Student: A lone tryptophan sits among lysines at this site on an ApeI dehydratase-like domain-containing protein from Desulfobacterales. What does a nanobody need to fit there?

The target is: MQEINKSMYDLSESPEGNITARFIFPPDFSGFKGHFPGRPVLPGVCKIQAVIAMIEKWHKKNVCLMEISMAKFFAPVCDNQEIIISSGKLDKVSDGTKIRASVTSGGKKIAELQLKLSVR

The starting nanobody is: QVQLVESGGGVVQTGDSLMLSCTVSGHRRGYFPVGWFRQTPRKQREFVAAIENLDDETIYGNSVKGRFTVSRDNAKNMVYLRMNSLKPEDTAVYFCAVARRVTDDPDDEEEYDYWGQGTQVTVSS

This is the structural model for those sequences.
Amino acid sequence: MQEINKSMYDLSESPEGNITARFIFPPDFSGFKGHFPGRPVLPGVCKIQAVIAMIEKWHKKNVCLMEISMAKFFAPVCDNQEIIISSGKLDKVSDGTKIRASVTSGGKKIAELQLKLSVR
Amino acid sequence: QVQLVESGGGVVQTGDSLMLSCTVSGHRRGYFPVGWFRQTPRKQREFVAAIENLDDETIYGNSVKGRFTVSRDNAKNMVYLRMNSLKPEDTAVYFCAVARRVTDDPDDEEEYDYWGQGTQVTVSS
Repeated sequence: MQEINKSMYDLSESPEGNITARFIFPPDFSGFKGHFPGRPVLPGVCKIQAVIAMIEKWHKKNVCLMEISMAKFFAPVCDNQEIIISSGKLDKVSDGTKIRASVTSGGKKIAELQLKLSVR
Repeated sequence: QVQLVESGGGVVQTGDSLMLSCTVSGHRRGYFPVGWFRQTPRKQREFVAAIENLDDETIYGNSVKGRFTVSRDNAKNMVYLRMNSLKPEDTAVYFCAVARRVTDDPDDEEEYDYWGQGTQVTVSS
């Protein structure tokens, strides 16, 4: 989580009331290790971890993933590629909270996620 | 465009109190921790204090802990540094700064993206 936070910028509330942030993963980000030599591609699990990191920072709570209800990945993410992650704003986060999140880059869909969370 | 303007600096005597203000404008509602740093001509820039905007968590440099207080008024887009029991060694140019990046190291000046022009505080012996 701490390494992912270093890639998170402009964590804010969008006009629509969503929690949004920009992410840029540098070439030495650990998630690229072995994935793949000469062609860094951000693993899908790192996108999920980024959503969780956003929610944890916004609410100041430790959050665990209970369930991936849906995950659709439409395009790869390379090193130094800016992505935008948007998640619905939550009044509070508790056990069983369900979230929807979208990942985009340059207006293009990268991923759509539905996650179920627990609080520690 | 984030803009920061410090005010409230001046010349005071040892033992006096002074309050600095930092107006932070041009940002959306979100994560924007504000830090205070100070600089003398012959030393590296020193961390003074920082405050997060999501929960008002504060952190102080060892040389000012117990004497200085940082606070925030979001309605006015203001961050304050109240300096009590001032000493000649507190003489410096004081800067406020804001971070765009999520940081676990609010005392590291390299974590801050936007800086004010600074305000001089001079403490006479």

Tutor: Every structure here, and every gain or loss, is computed rather than measured. Numbering runs sequentially along each chain, without an antibody scheme. Each round makes swaps in the current lead and is compared with it.

Student: What do L54S and D105F do?

Tutor: They are expected to reduce affinity. The binder's Leu54, in CDR2, rests against target Trp58, while its Asp105, in CDR3, only grazes target Lys6. The variant has no reliable placement. Serine may cover the tryptophan poorly, but either swap could be responsible.

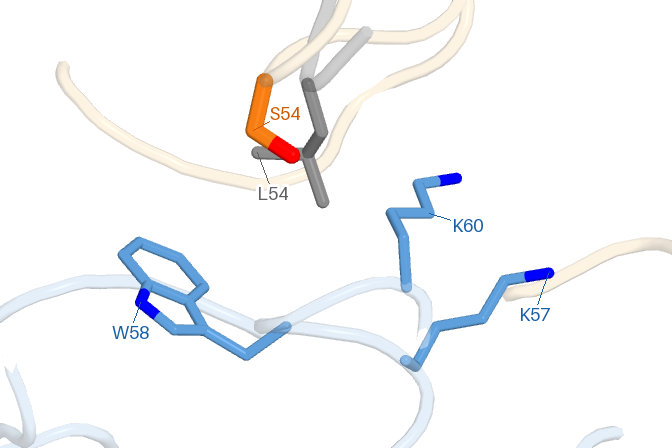
L54S beside target Lys57, Trp58 and Lys60, with the old side chain gray, the new one orange and target residues blue. Only one of the repeated predictions is pictured each time, with dashes for its possible hydrogen bonds; only those that persist from model to model count as bonds in the text.

Student: And R29H, Y31A and D104G?

Tutor: The modelled interaction gets weaker, and the pose becomes uncertain. In CDR1, Arg29 forms a salt bridge with target Glu13, and Tyr31 lies against target Leu11 and Lys57. Mostly neutral histidine and tiny alanine probably replace these poorly. The binder's Asp104 has little contact to lose.

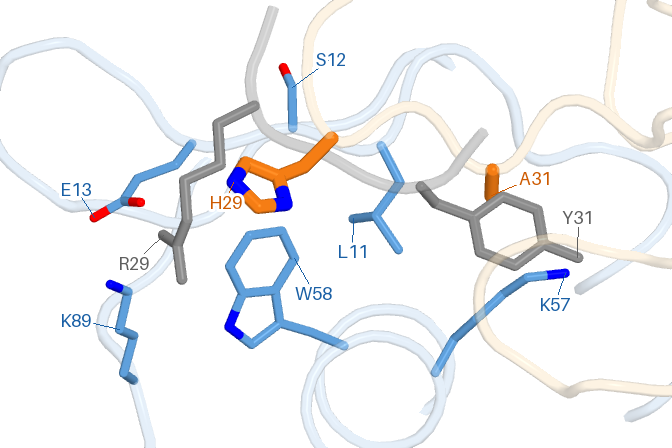
R29H and Y31A near target Leu11, Glu13 and Lys57.

Student: What about Y31E with D104E?

Tutor: This pair is expected to reduce affinity, leaving no dependable pose. Glutamate might seem suited to target Lys57, but it lacks the ring that covers neighboring Leu11. That could matter, though the swaps are not separated.

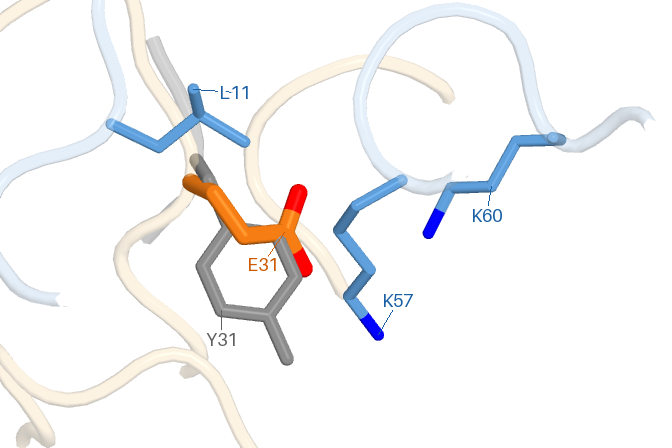
Y31E beside target Leu11, Lys57 and Lys60.

Student: How does D55Y fare?

Tutor: The modelled interaction gets stronger, making this the current lead. In CDR2, Asp55 forms a salt bridge with target Lys60. Tyrosine instead lies against target His59 and Lys60 and hydrogen-bonds to the backbone of Trp58 and His59, apparently a favorable trade. Elsewhere, binder Glu57 settles against target Lys60, and the salt bridge to target Lys57 passes from binder Glu52 to Asp104.

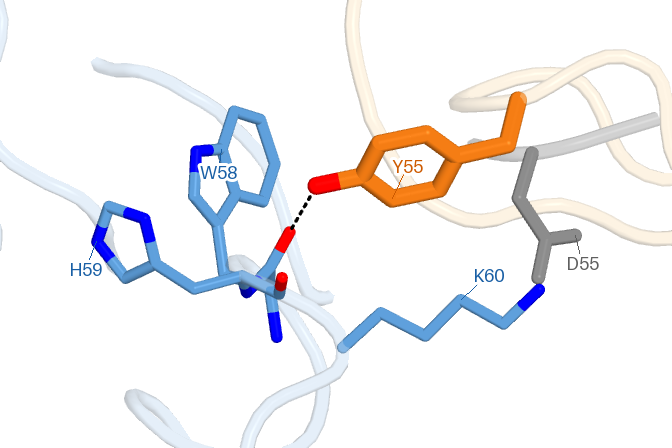
D55Y beside target Trp58, His59 and Lys60.

Student: What happens with R100G?

Tutor: It is expected to reduce affinity sharply. Arg100 in CDR3 holds target Asp10 through both a salt bridge and a backbone hydrogen bond. Glycine removes the charge and may loosen the loop, and no trustworthy pose emerges.

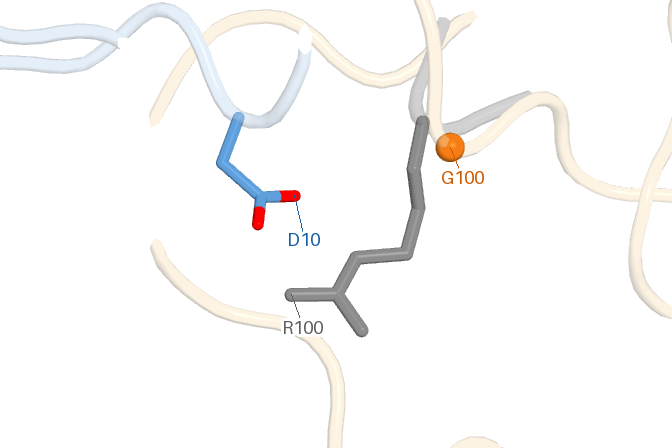
R100G beside target Asp10.

Student: And Y55F, R100S and V102T together?

Tutor: The modelled interaction gets much weaker, with no settled placement. The binder loses Tyr55's hydroxyl and Arg100's charge, and gains a polar group where Val102 nestles against target Asn5, Met8, Leu11 and Lys57. Any of these could contribute.

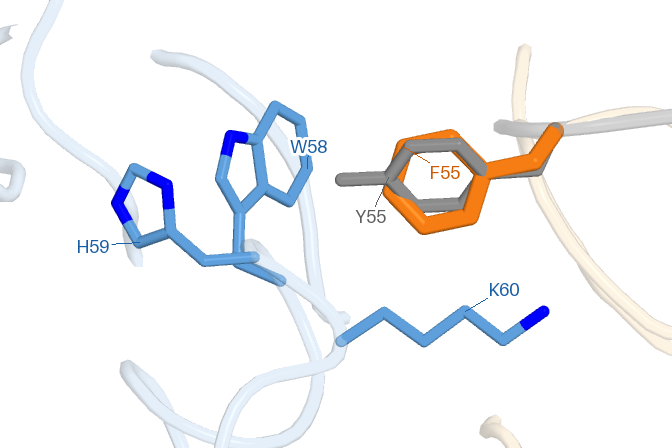
Y55F laid onto the earlier pose, near target Trp58, His59 and Lys60.

Student: What does V102Q do alone?

Tutor: It is expected to reduce affinity greatly. Val102 in CDR3 fills that partly hydrophobic spot while its backbone bonds to target Met8. Glutamine is probably too long and polar, though the variant's pose is too uncertain to confirm this.

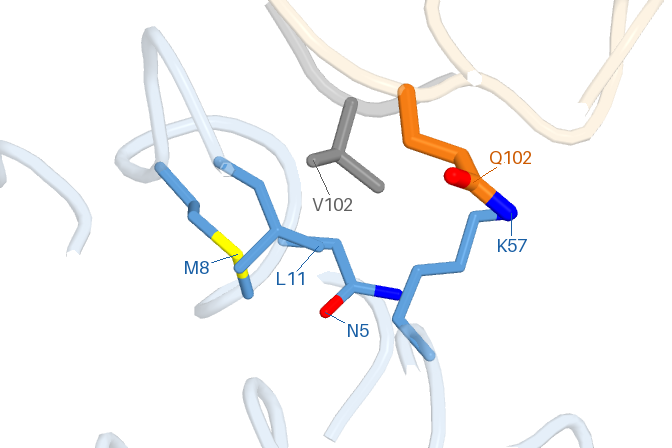
V102Q laid onto the earlier pose, among target Asn5, Met8, Leu11 and Lys57.

Student: How about R29Y, Y31I and V102L?

Tutor: A much weaker modelled interaction results, without a reliable pose. Leucine keeps position 102 hydrophobic but may crowd it. However, CDR1 also loses the charge facing target Glu13 and the ring against target Leu11, so leucine cannot be singled out.

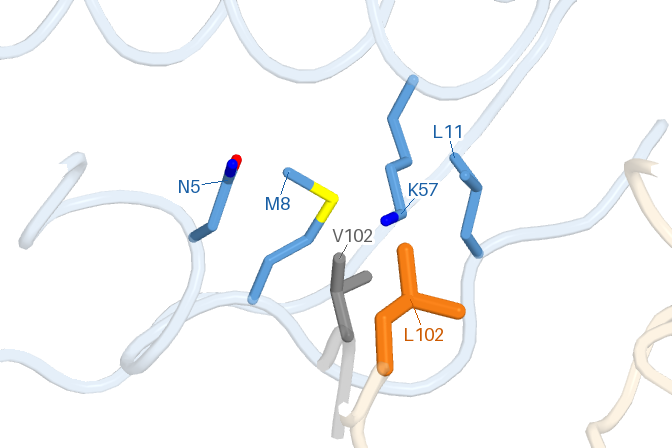
V102L among target Asn5, Met8, Leu11 and Lys57.

Student: What comes of E52Q, A99L and E110K?

Tutor: They are expected to enhance affinity, and all three join the current lead. Neither position 52 in CDR2 nor 99 and 110 in CDR3 steadily touch the target, before or after. Binder Phe32 gains contact with target Ser12, but the contacts do not clearly explain the improvement.

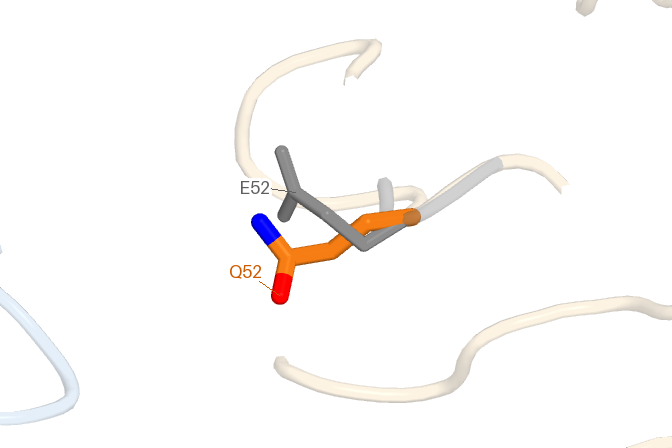
E52Q, with no target residue close enough to draw.

Student: And R29Y with Y55V?

Tutor: The modelled interaction gets far weaker, and the binder cannot be placed with confidence. Tyrosine cannot reproduce Arg29's salt bridge to target Glu13, and valine lacks the reach and hydroxyl that let Tyr55 bond to the target backbone. Both losses plausibly matter.

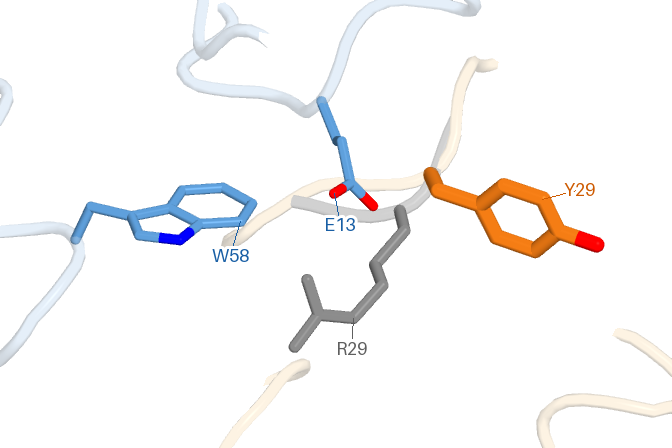
R29Y laid onto the earlier pose, near target Glu13 and Trp58.

Student: What about R28K, L54M and Y55F?

Tutor: Together they are expected to reduce affinity substantially. Arg28 in CDR1 touches target Ser12, whereas lysine finds no steady partner. Methionine, like leucine, rests on target Trp58. Phenylalanine also stays against that tryptophan but loses the hydrogen bond to its backbone and the contact with target Lys60. Even conservative swaps can shed specific contacts.

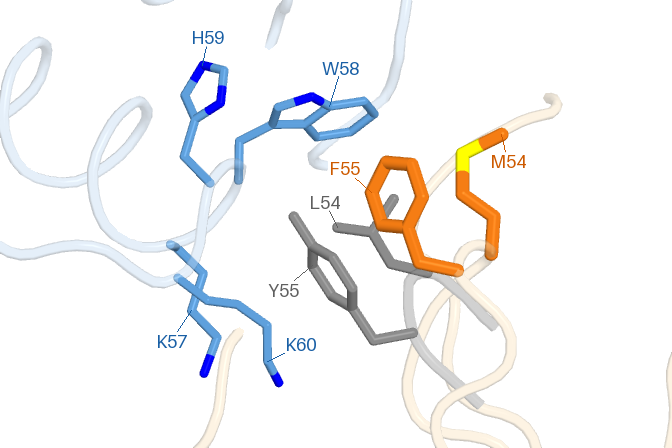
Y55F and L54M near target Lys57, Trp58, His59 and Lys60.

Student: How do Y55L and R101Q fare?

Tutor: They make the modelled interaction much weaker, with no convincing pose. Arg101 in CDR3 lies along target Lys6 and Tyr9, which the shorter glutamine may cover less well. Leucine also strips binder position 55 of its ring and hydroxyl.

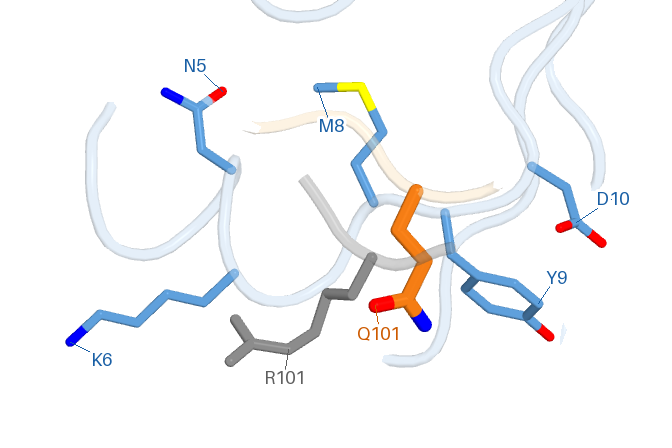
R101Q near target Lys6, Tyr9 and their neighbors.

Student: What do P33W and N53S do?

Tutor: The modelled interaction gets much stronger, and both enter the current lead. Neither position, in CDR1 and CDR2 respectively, makes steady target contact before or after. Binder Tyr55 shifts its hydrogen bond to the backbone of target Lys57 and leans on that residue. Binder Arg100 settles against target Asp10, while binder Phe32 leaves target Asp10 and Ser12. The swaps may reshape the loops, but that is an inference.

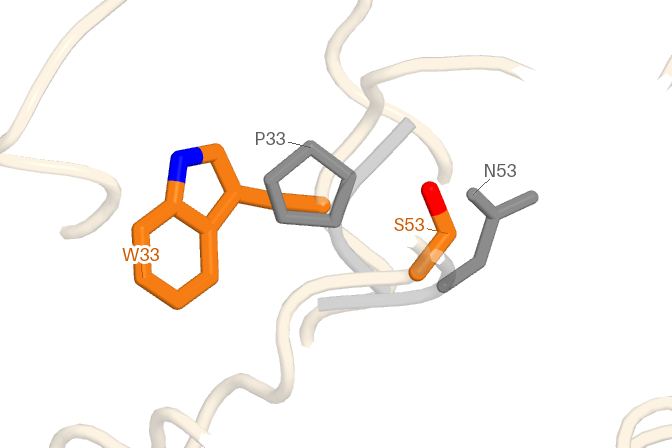
P33W and N53S, with no target residue close enough to draw.

Student: And Y55F with R101G?

Tutor: These are expected to reduce affinity steeply. Phenylalanine keeps contact with target Lys60 but loses both packing and hydrogen bonding with Lys57. Glycine merely brushes target Met8 and Tyr9, giving up arginine's packing. Binder Arg29 also leaves target Trp58.

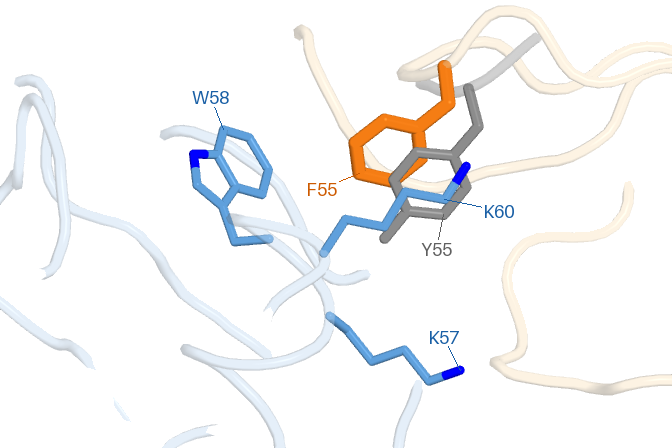
Y55F beside target Lys57, Trp58 and Lys60.

Student: What happens with R100P?

Tutor: The modelled interaction gets far weaker. Proline retains the backbone hydrogen bond with target Asp10 but loses the salt bridge and packing, and binder Tyr55 stops leaning on target Lys57. The backbone bond alone seems insufficient.

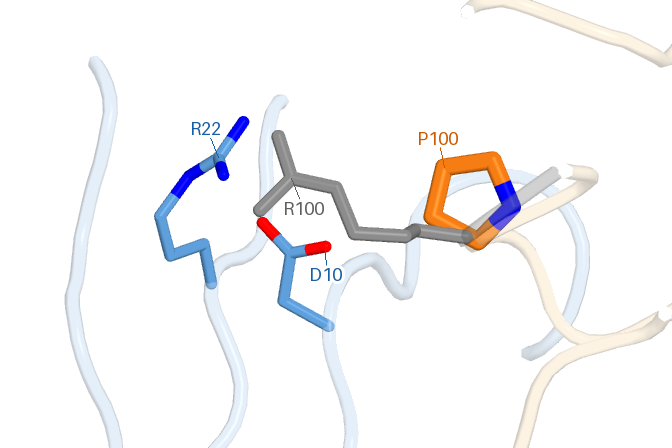
R100P beside target Asp10 and Arg22.

Student: How about R28I?

Tutor: That swap is expected to reduce affinity considerably. In the current lead, Arg28 hydrogen-bonds to target Ser12, Thr20 and the backbone of Glu13. Isoleucine's side chain can make none of those bonds, which may explain why no reliable pose appears.

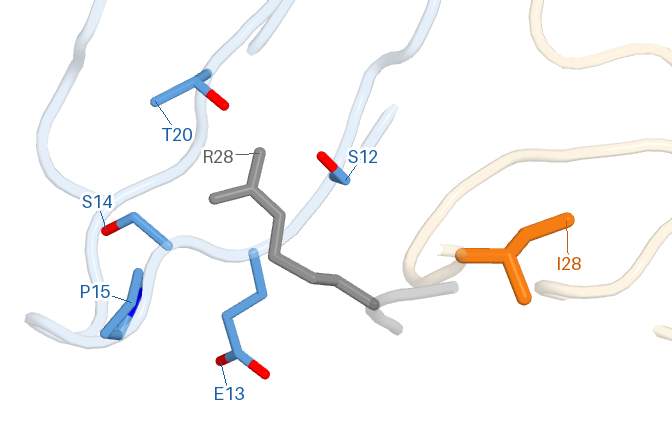
R28I laid onto the earlier pose, near target Ser12, Glu13 and Thr20.

Student: And L54F with R100E?

Tutor: Here the modelled interaction gets much weaker. Phenylalanine still meets target Trp58. Glutamate gains a salt bridge to target Arg22 but puts negative charge beside Asp10, arginine's former partner. Binder Arg29 and Tyr55 lose some packing too. Matching the aspartate may matter more, although the phenylalanine could share the blame.

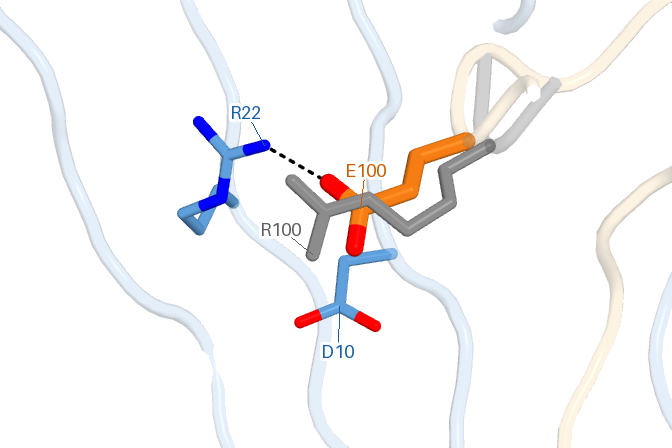
R100E beside target Asp10 and Arg22.

Student: Which design comes out best?

Tutor: The one carrying P33W, E52Q, N53S, D55Y, A99L and E110K. Its modelled interaction is much stronger than the starting design's, and its interface is confidently predicted.

Its sequence is: QVQLVESGGGVVQTGDSLMLSCTVSGHRRGYFWVGWFRQTPRKQREFVAAIQSLYDETIYGNSVKGRFTVSRDNAKNMVYLRMNSLKPEDTAVYFCAVLRRVTDDPDDEKEYDYWGQGTQVTVSS

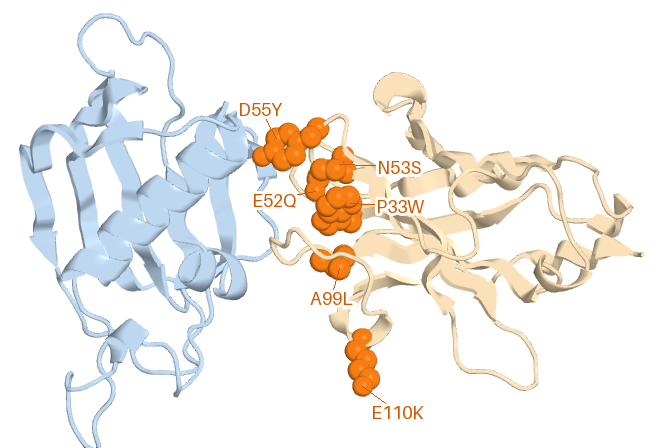
The final complex, with the target pale blue, the binder pale orange and changed side chains as orange spheres.

Student: So what does this target want from a binder?

Tutor: The predictions favor backbone pairing with target Met8, Asp10, Leu11 and Glu13, supplied by binder Val102, Arg100, Tyr31 and Arg29 respectively. Single swaps support four binder preferences: arginine at 100 for charge pairing, arginine at 28 for hydrogen bonds, compact hydrophobic valine at 102, and tyrosine at 55 for packing and reaching the target backbone.

Combined swaps suggest, less firmly, keeping positive Arg29, aromatic Tyr31, long Arg101 and hydrophobic Leu54, the last against the target's tryptophan. The predictions disfavor trimming these side chains, reversing the charge at 100 or removing Tyr55's hydroxyl, though those changes always come with others. They also favor exploring loop positions without steady target contact, where swaps can improve the modelled interaction while the anchors stay in place.